# Fitting a nanobody to a helical patch on an isomerase

A glutamate near the start of a helix puts a negative charge beside a stretch of small alanines and glycines. This patch, with a second helix and nearby loops, is our site on 5-carboxymethyl-2-hydroxymuconate Delta-isomerase from Alphaproteobacteria. Every structure and binding outcome here comes from computation, with nothing measured at the bench.

Target: MPHVVIEYFTEDPLDRTAVLQTALDTAAGSGVMNRADIKVRLVPSEAILMGDGRSSFLHVTISMLTGRTDEAKLAVAQAMTGALRDLCPQIGAISTDIRDMNPACYKKSLAE

Starting nanobody: QVKLEESGGGLVQAGGSLRLSCAASGRTSSINLVGWFRQTPGKERELVAAIIWAIDYKHYADSVKGRFTISRDNAKSTVYLQMNSLKPEDTAVYYCAALVKGEGDFYWGPGTQVTVSS

Predicted starting complex, target first:
């Protein structure tokens, strides 16, 4: 039941639809999560101050249930970061982090 | 089950080229991501290049970008790694690995040695 949250800030043009689609396609194509379960969203930052002086960033947090090795998660994180870098050469910093959700403490409800 | 076998490794001089092949057999329709990893003694395996099968997206590590090309032949269930402008630093055992739908870890090939002499 993956959540893909993309926090970002940039003053340059950003194709938000392409970012969302690229993140969904990369996550689904990895094989570690099912496309129908993925929830991708963008979260803009109001302002930033980065210690290295960069003026833009894009950070992906992927939260999914346990059951994948660190090696598999890292491969997905590398592919995600690479795909978004290819799409967004103008963004100063791009990063991806994958976190396990505890299945004993997770619940979902879907409306019909 | 998916079985992977690499070929094409060997000894080459710096500046030379090699082409690695990874033949997949078994339940190959379930493969989602295929990667080439490399490992030197005493270090963790590192991802060199990957292809996401469904969208034909190709990822490269910075250290090989512009020199290595990953490709596939869907009819033969085979993935290739073309390695050009080889450097001594590229010396490693190269592994083909696949993520399969519903699995939490890679299936691994046995590896092939690439040695780049200066």
């Amino acid at each position: 039941m993956p959540h893909v949250v993309i926090e970002y800030f940039t003053e340059d043009p950003l194709d938000r639809t392409a970012v969302l689609q690229t993140a969904l396609d990369t996550a689904a194509g990895s094989g570690v999560m099912n496309r129908a379960d993925i929830k991708v969203r963008l979260v803009p930052s109001e302002a930033i101050l980065m210690g290295d002086g960069r003026s833009s960033f894009l950070h992906v947090t992927i939260s999914m249930l346990t059951g994948r090795t660190d090696e598999a998660k890292l491969a997905v994180a590398q592919a995600m970061t690479g795909a978004l870098r290819d799409l967004c050469p103008q963004i100063g910093a791009i990063s991806t982090d994958i976190r396990d959700m505890n299945p004993a403490c997770y619940k979902k409800s879907l409306a019909e | 089950q998916v079985k992977l076998e690499e070929s094409g490794g060997g000894l080459v001089q710096a500046g030379g080229s090699l082409r690695l092949s990874c033949a997949a057999s078994g339940r190959t329709s379930s493969i989602n991501l295929v990667g080439w990893f490399r490992q030197t003694p005493g270090k963790e395996r590192e991802l060199v290049a990957a292809i996401i099968w469904a969208i034909d997206y190709k990822h490269y590590a910075d250290s090989v970008k512009g020199r290595f090309t990953i490709s596939r032949d869907n009819a033969k269930s085979t993935v290739y790694l073309q390695m050009n402008s080889l450097k001594p630093e590229d010396t490693a055992v190269y592994y083909c690995a696949a993520l399969v739908k519903g699995e939490g870890d890679f299936y691994w090939g046995p590896g092939t040695q690439v040695t780049v002499s200066s």

Numbering runs sequentially along each chain, without an antibody scheme, and residues belong to the nanobody unless assigned to the target. Each step is compared with the working design, the best so far.

## 1. Ile52Leu and Gly104Tyr

The modelled interaction gets much weaker, with no reliable placement for the nanobody. Ile52 in CDR2 originally rests against target Thr26 and Gly29, while Gly104 in CDR3 makes a backbone hydrogen bond with target Thr69. Tyrosine may crowd that close approach, but either substitution could be responsible.

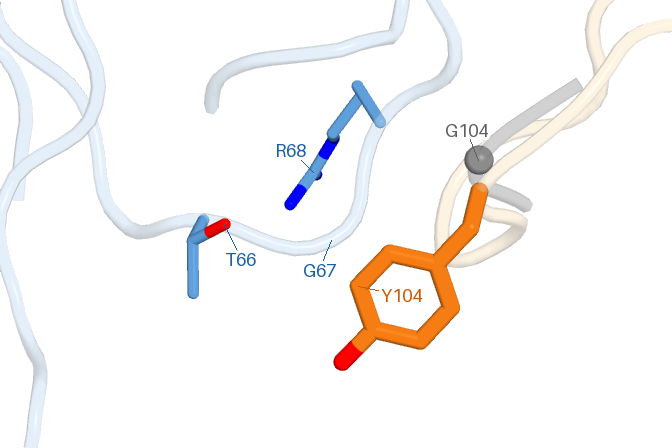
Gly104Tyr near target Thr66, Gly67 and Arg68, with the old side chain gray, the new one orange and the target's residues blue. Dashes in these pictures mark polar contacts in a single prediction; a bond that most other predictions lack is treated as absent in the text.

## 2. Trp53Ile

This is a predicted gain, and Ile53 joins the working design. Neither side chain at this CDR2 position touches the target consistently, so the contacts leave the improvement unexplained.

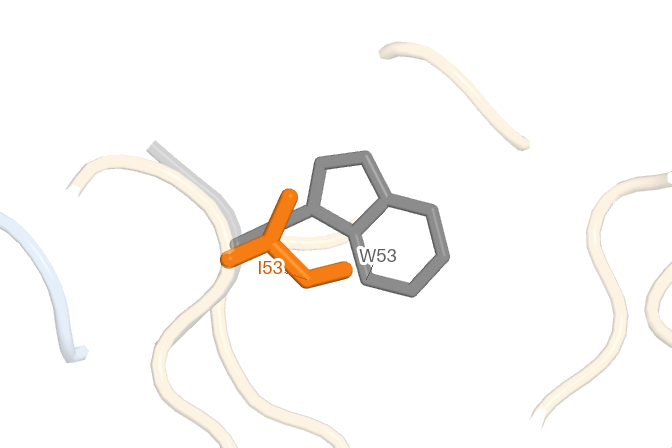
Trp53Ile, with no target residue close enough to draw.

## 3. Ser29Asp and Asp105Phe

The modelled interaction strengthens, and both substitutions carry forward. Position 29 in CDR1 has no steady target contact either way. Asp105 hydrogen-bonds to target Thr69 but sits near the like charge of target Glu71, whereas Phe105 only grazes target Thr69 and Ala72.

Removing that repulsion may help, though the two substitutions are never separated. Meanwhile, Phe106 takes over from Trp108 against target Glu71, and Asn32 gains a hydrogen bond to the backbone of target Gly29.

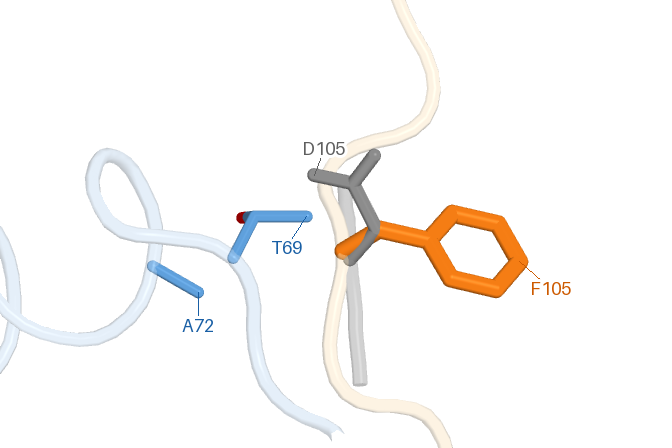
Asp105Phe beside target Thr69 and Ala72.

## 4. Leu99Arg and Gly102Ser

A large predicted loss follows, and the pose becomes uncertain. In CDR3, Leu99 lightly touches target Ser30, Val32 and Ala72, and Gly102 shares a backbone hydrogen bond with target Gly31. Arginine may be too long and charged for this mostly nonpolar spot, or serine may disturb the loop.

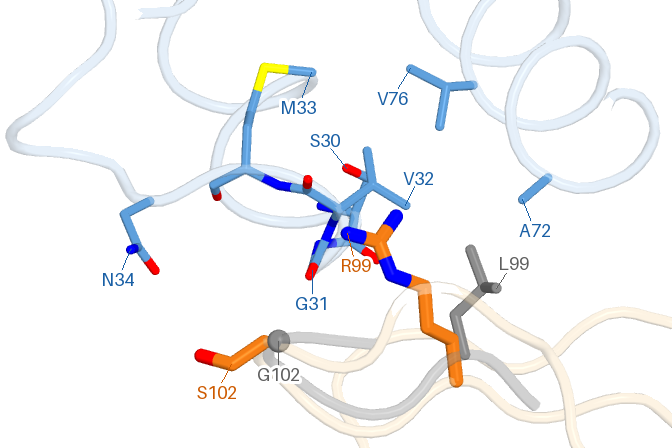
Leu99Arg and Gly102Ser, laid onto the earlier pose, near target Ser30, Gly31, Val32 and Ala72.

## 5. Leu33Gln and Gly104Lys

Predicted binding falls sharply, leaving no trustworthy complex. Leu33 in CDR1 only brushes target Ser30, while Gly104 holds target Thr69 through backbone hydrogen bonds. Both replacements of Gly104 so far accompany large losses, suggesting little room for a side chain, though neither comes alone.

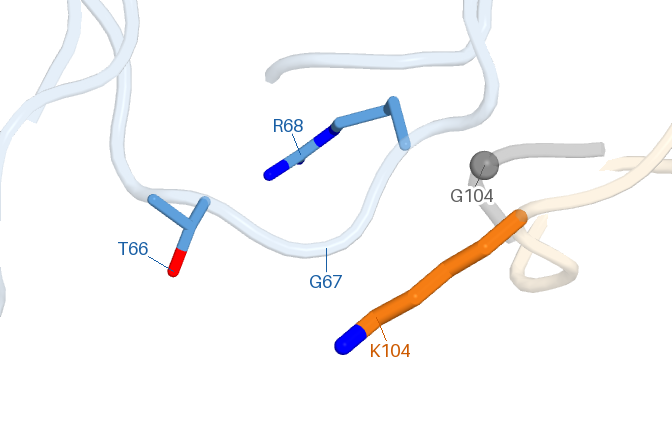
Gly104Lys near target Thr66, Gly67 and Arg68.

## 6. Phe105Leu

The modelled interaction weakens greatly, and no dependable pose emerges. Phe105's faint contact with target Thr69 and Ala72 hardly explains this. Leucine is also uncharged, so avoiding repulsion cannot be the whole story; perhaps the ring supports the shape of CDR3.

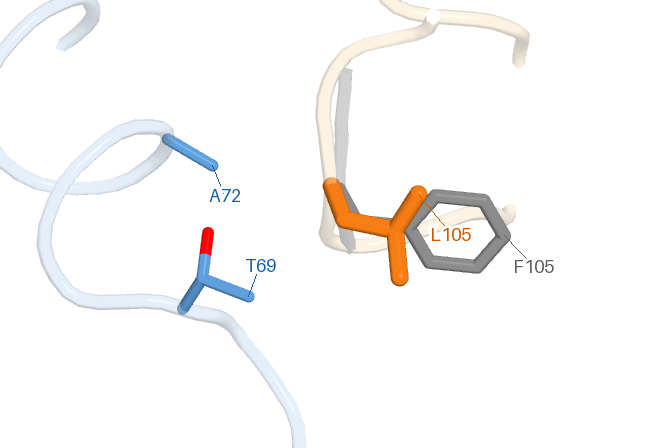
Phe105Leu beside target Thr69 and Ala72.

## 7. Ile52Arg and Phe106Leu

This pair brings a large predicted loss and an unsettled pose. Arginine puts a charge where Ile52 fits against target Thr26 and Gly29. Leucine removes the CDR3 ring that lies across target Glu71, Ala72 and Ala75. Either could be costly.

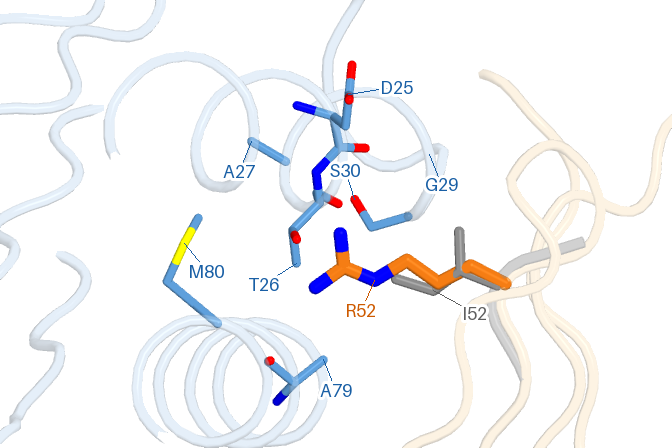
Ile52Arg, laid onto the earlier pose, near target Asp25, Thr26, Gly29 and Ser30.

## 8. Phe106Leu

Alone, this substitution also makes the modelled interaction much weaker, with no convincing placement. A flat ring probably covers the small target residues Ala72 and Ala75 better than branched leucine does. That loss could account for step 7, leaving the effect of Arg52 unknown.

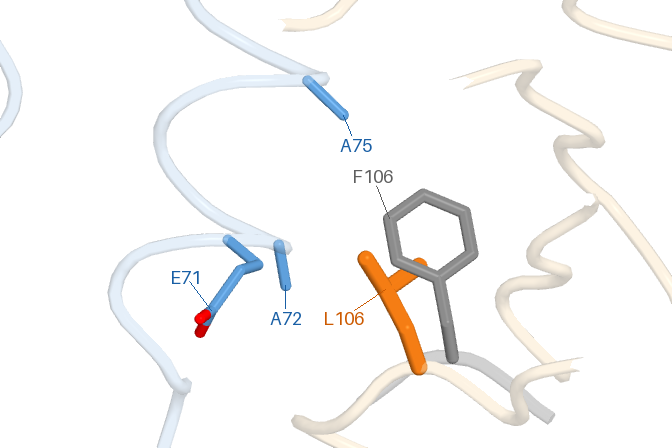
Phe106Leu against target Glu71, Ala72 and Ala75.

## 9. Tyr57Lys and Leu99Ile

The predicted loss is large. Tyr57 in CDR2 hydrogen-bonds to target Asp86 and to the backbone of target Gly82 and Ala83. Lysine still touches target Ala83 and forms a salt bridge with target Asp86, but gives up the backbone bonds.

Ile99 sits more firmly against target Val32 and Ala72, while framework Arg45 loses its salt bridge with target Glu71. The new contacts evidently do not compensate, and the blame cannot be divided.

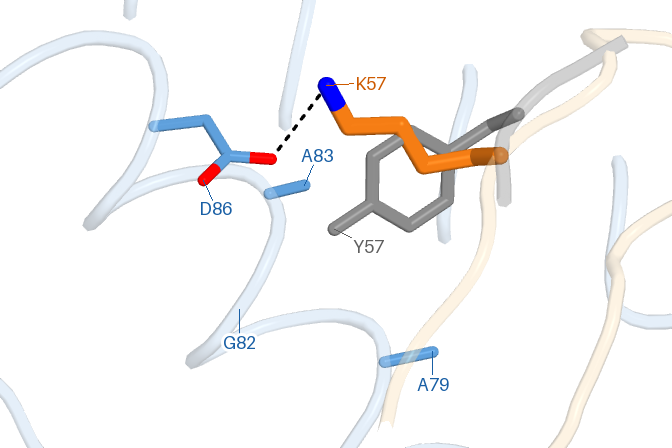
Tyr57Lys near target Ala79, Gly82, Ala83 and Asp86.

## 10. Gly102Ala

The modelled interaction gets weaker. Glycine's backbone hydrogen bond with target Gly31 gives way to a glancing touch. Even a methyl group seems to hinder the approach or the loop shape that this bond needs.

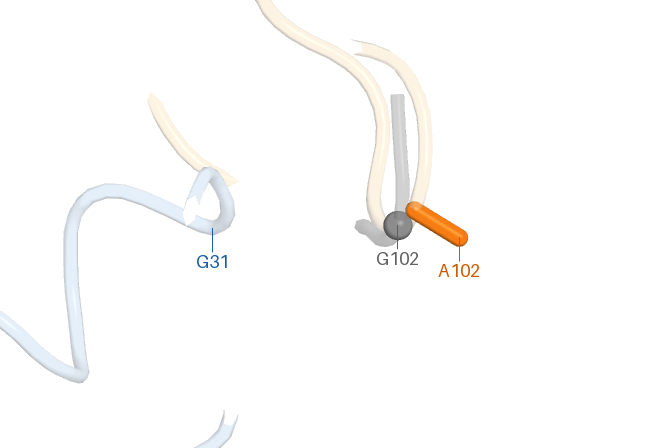
Gly102Ala beside target Gly31.

## 11. Tyr57Gln and Phe105Leu

Predicted binding drops steeply, and the nanobody's position is unresolved. Glutamine replaces the ring that reaches target Gly82, Ala83 and Asp86. Since Phe105Leu causes a large loss by itself, this says little about position 57.

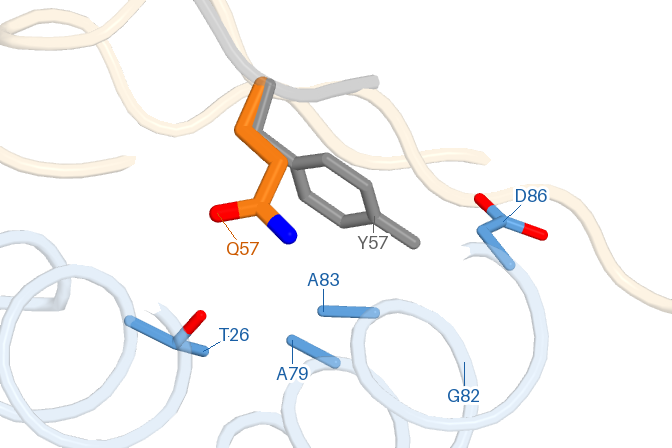
Tyr57Gln, laid onto the earlier pose, near target Gly82, Ala83 and Asp86.

## 12. Phe106Tyr

One added hydroxyl brings a large predicted loss and no reliable pose. The ring's place against target Glu71, Ala72 and Ala75 may offer a polar tip neither room nor a suitable partner. Being aromatic is apparently not enough.

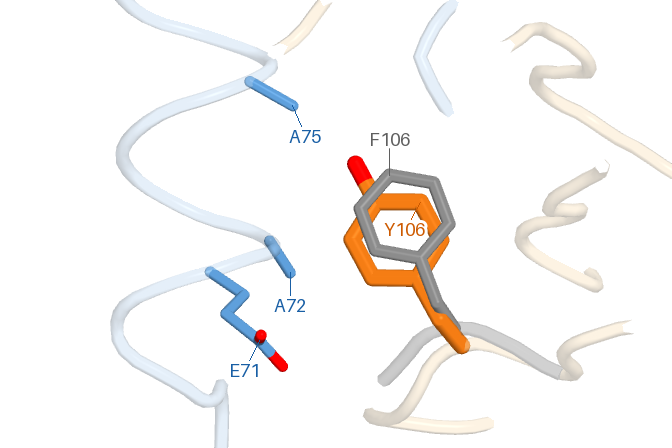
Phe106Tyr, laid onto the earlier pose, against target Glu71, Ala72 and Ala75.

## 13. Asn32Thr and Ile55His

The modelled interaction gets stronger, and both enter the working design. In CDR1, Asn32 hydrogen-bonds to the backbone of target Gly29; the shorter threonine bonds to that of target Ser30 instead, still touching target Gly31. In CDR2, histidine meets target Asp25 as isoleucine does.

Elsewhere, His59 reaches target Ala79 and Lys65 pairs with target Asp86, while Arg45 loses its salt bridge and Tyr57 its bond to target Gly82.

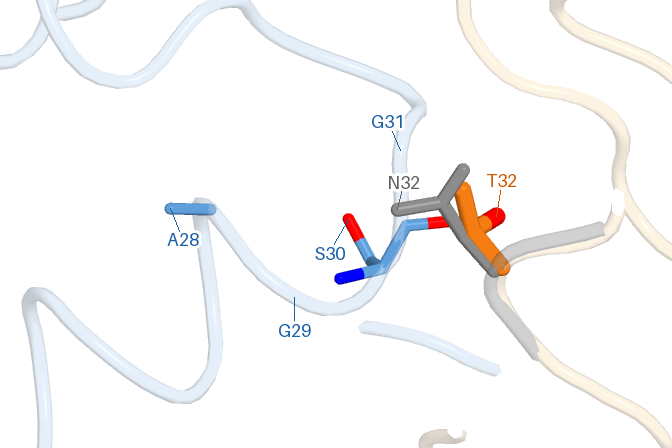
Asn32Thr beside target Gly29, Ser30 and Gly31.

## 14. His55Ile

Restoring isoleucine gives a further predicted gain and is kept. Both side chains touch target Asp25, so contacts there do not explain the preference. Tyr57 now meets target Ala79, and the Lys65 salt bridge disappears.

The working design now differs from that of step 3 only by Asn32Thr, which isolates threonine as an improvement.

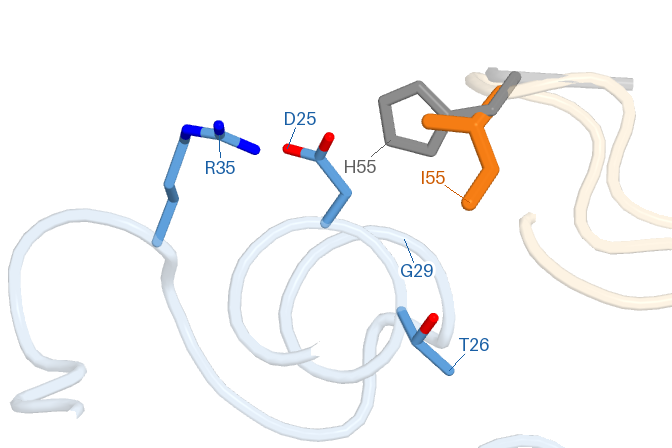
His55Ile near target Asp25, Thr26, Gly29 and Arg35.

## 15. Leu33Val and Lys101Leu

The modelled interaction becomes far weaker. Val33 sits closer against target Ser30, and CDR3 position 101 only skims target Gly31 with either side chain. Ile52 trades target Thr26 for Ala79, and Tyr57 trades target Ala79 for Gly82. This hints at a shifted CDR2, though neither substitution can be singled out.

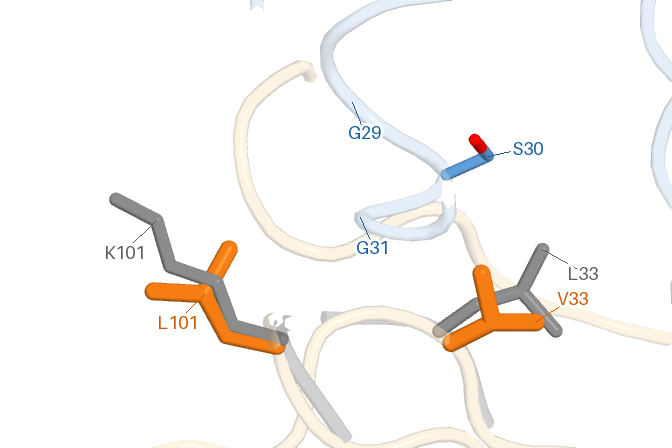
Leu33Val and Lys101Leu near target Gly29, Ser30 and Gly31.

## 16. Leu33Phe

Predicted binding is essentially unchanged, so Leu33 stays. Where leucine brushes target Ser30, the ring reaches target Ala75, but Tyr57 loses contact with target Ala79. The two effects may cancel.

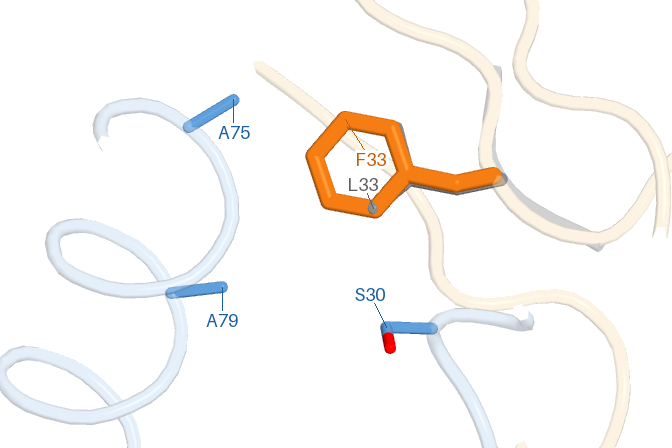
Leu33Phe near target Ser30, Ala75 and Ala79.

## 17. Leu99Phe

Here the predicted loss is large. Leucine's light touch becomes fuller contact with target Gly31, Val32 and Ala72, but Gly102 loses its backbone hydrogen bond with target Gly31. As in step 10, losing that bond accompanies a setback; the ring may push the loop away.

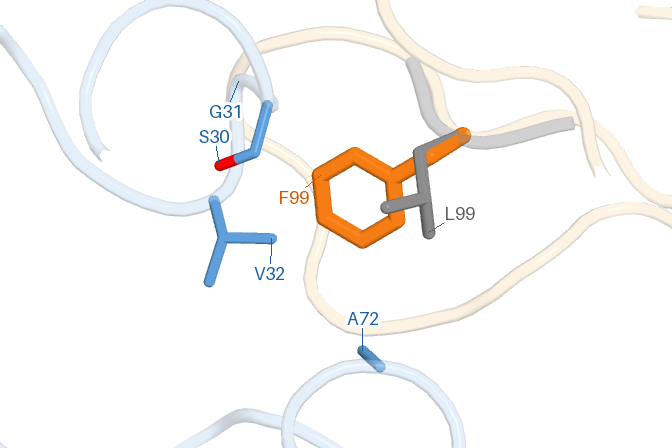
Leu99Phe near target Ser30, Gly31, Val32 and Ala72.

## 18. Leu99Val and Phe106Trp

The modelled interaction is much weaker, with no credible pose. Valine shortens the side chain near target Val32, while tryptophan enlarges the ring over target Glu71, Ala72 and Ala75. A tight fit at position 106 would agree with steps 8 and 12, but valine may contribute too.

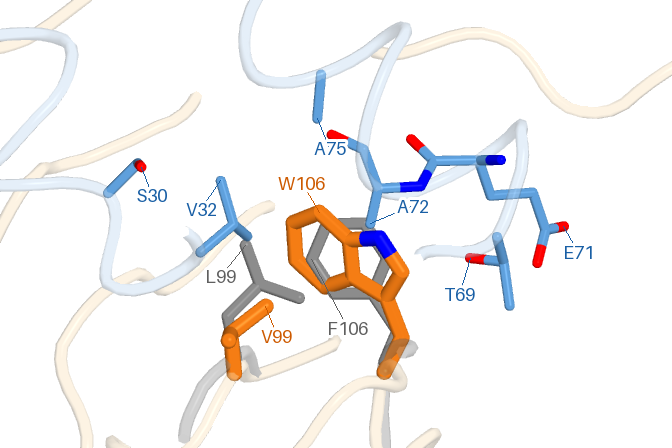
Leu99Val and Phe106Trp, laid onto the earlier pose, near target Val32, Glu71, Ala72 and Ala75.

## What this target wants

The best design comes from step 14 and carries Ser29Asp, Asn32Thr, Trp53Ile and Asp105Phe. Its predicted binding is far stronger than the start's, and its interface is modelled with confidence.

Final nanobody: QVKLEESGGGLVQAGGSLRLSCAASGRTDSITLVGWFRQTPGKERELVAAIIIAIDYKHYADSVKGRFTISRDNAKSTVYLQMNSLKPEDTAVYYCAALVKGEGFFYWGPGTQVTVSS

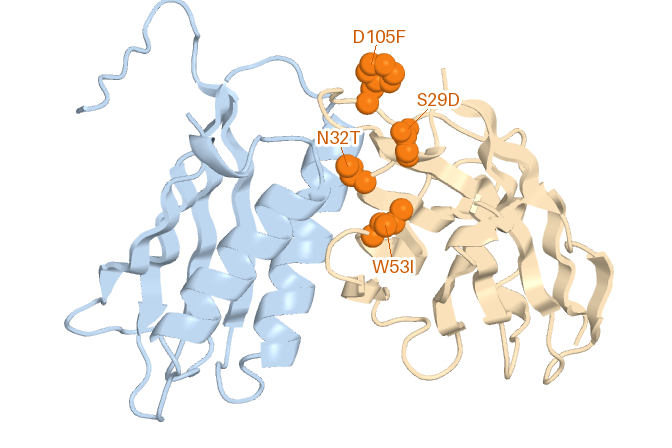
The final complex, with the target pale blue, the nanobody pale orange and side chains that differ from the start as orange spheres.

In CDR3, the predictions favor phenylalanine at 106, lying over target Glu71, Ala72 and Ala75, and phenylalanine over leucine at 105. They favor glycine at 102 for the backbone bond with target Gly31, and probably at 104 for the bonds with target Thr69. No variant replacing Leu99 improves on it.

In CDR1 and CDR2, they favor Thr32 bonding to the backbone of target Ser30, Ile55 against target Asp25, and isoleucine over tryptophan at 53. Ile52 covers target Thr26 and Gly29, and Tyr57 bonds to the backbone of target Gly82 and Ala83, though neither is varied alone. His59 and Leu47 meet target Gln78, and Arg45 pairs with target Glu71 in the final model.

The predictions argue against reshaping the ring at 106, adding bulk that costs a backbone hydrogen bond and, more tentatively, placing a negative charge near target Glu71.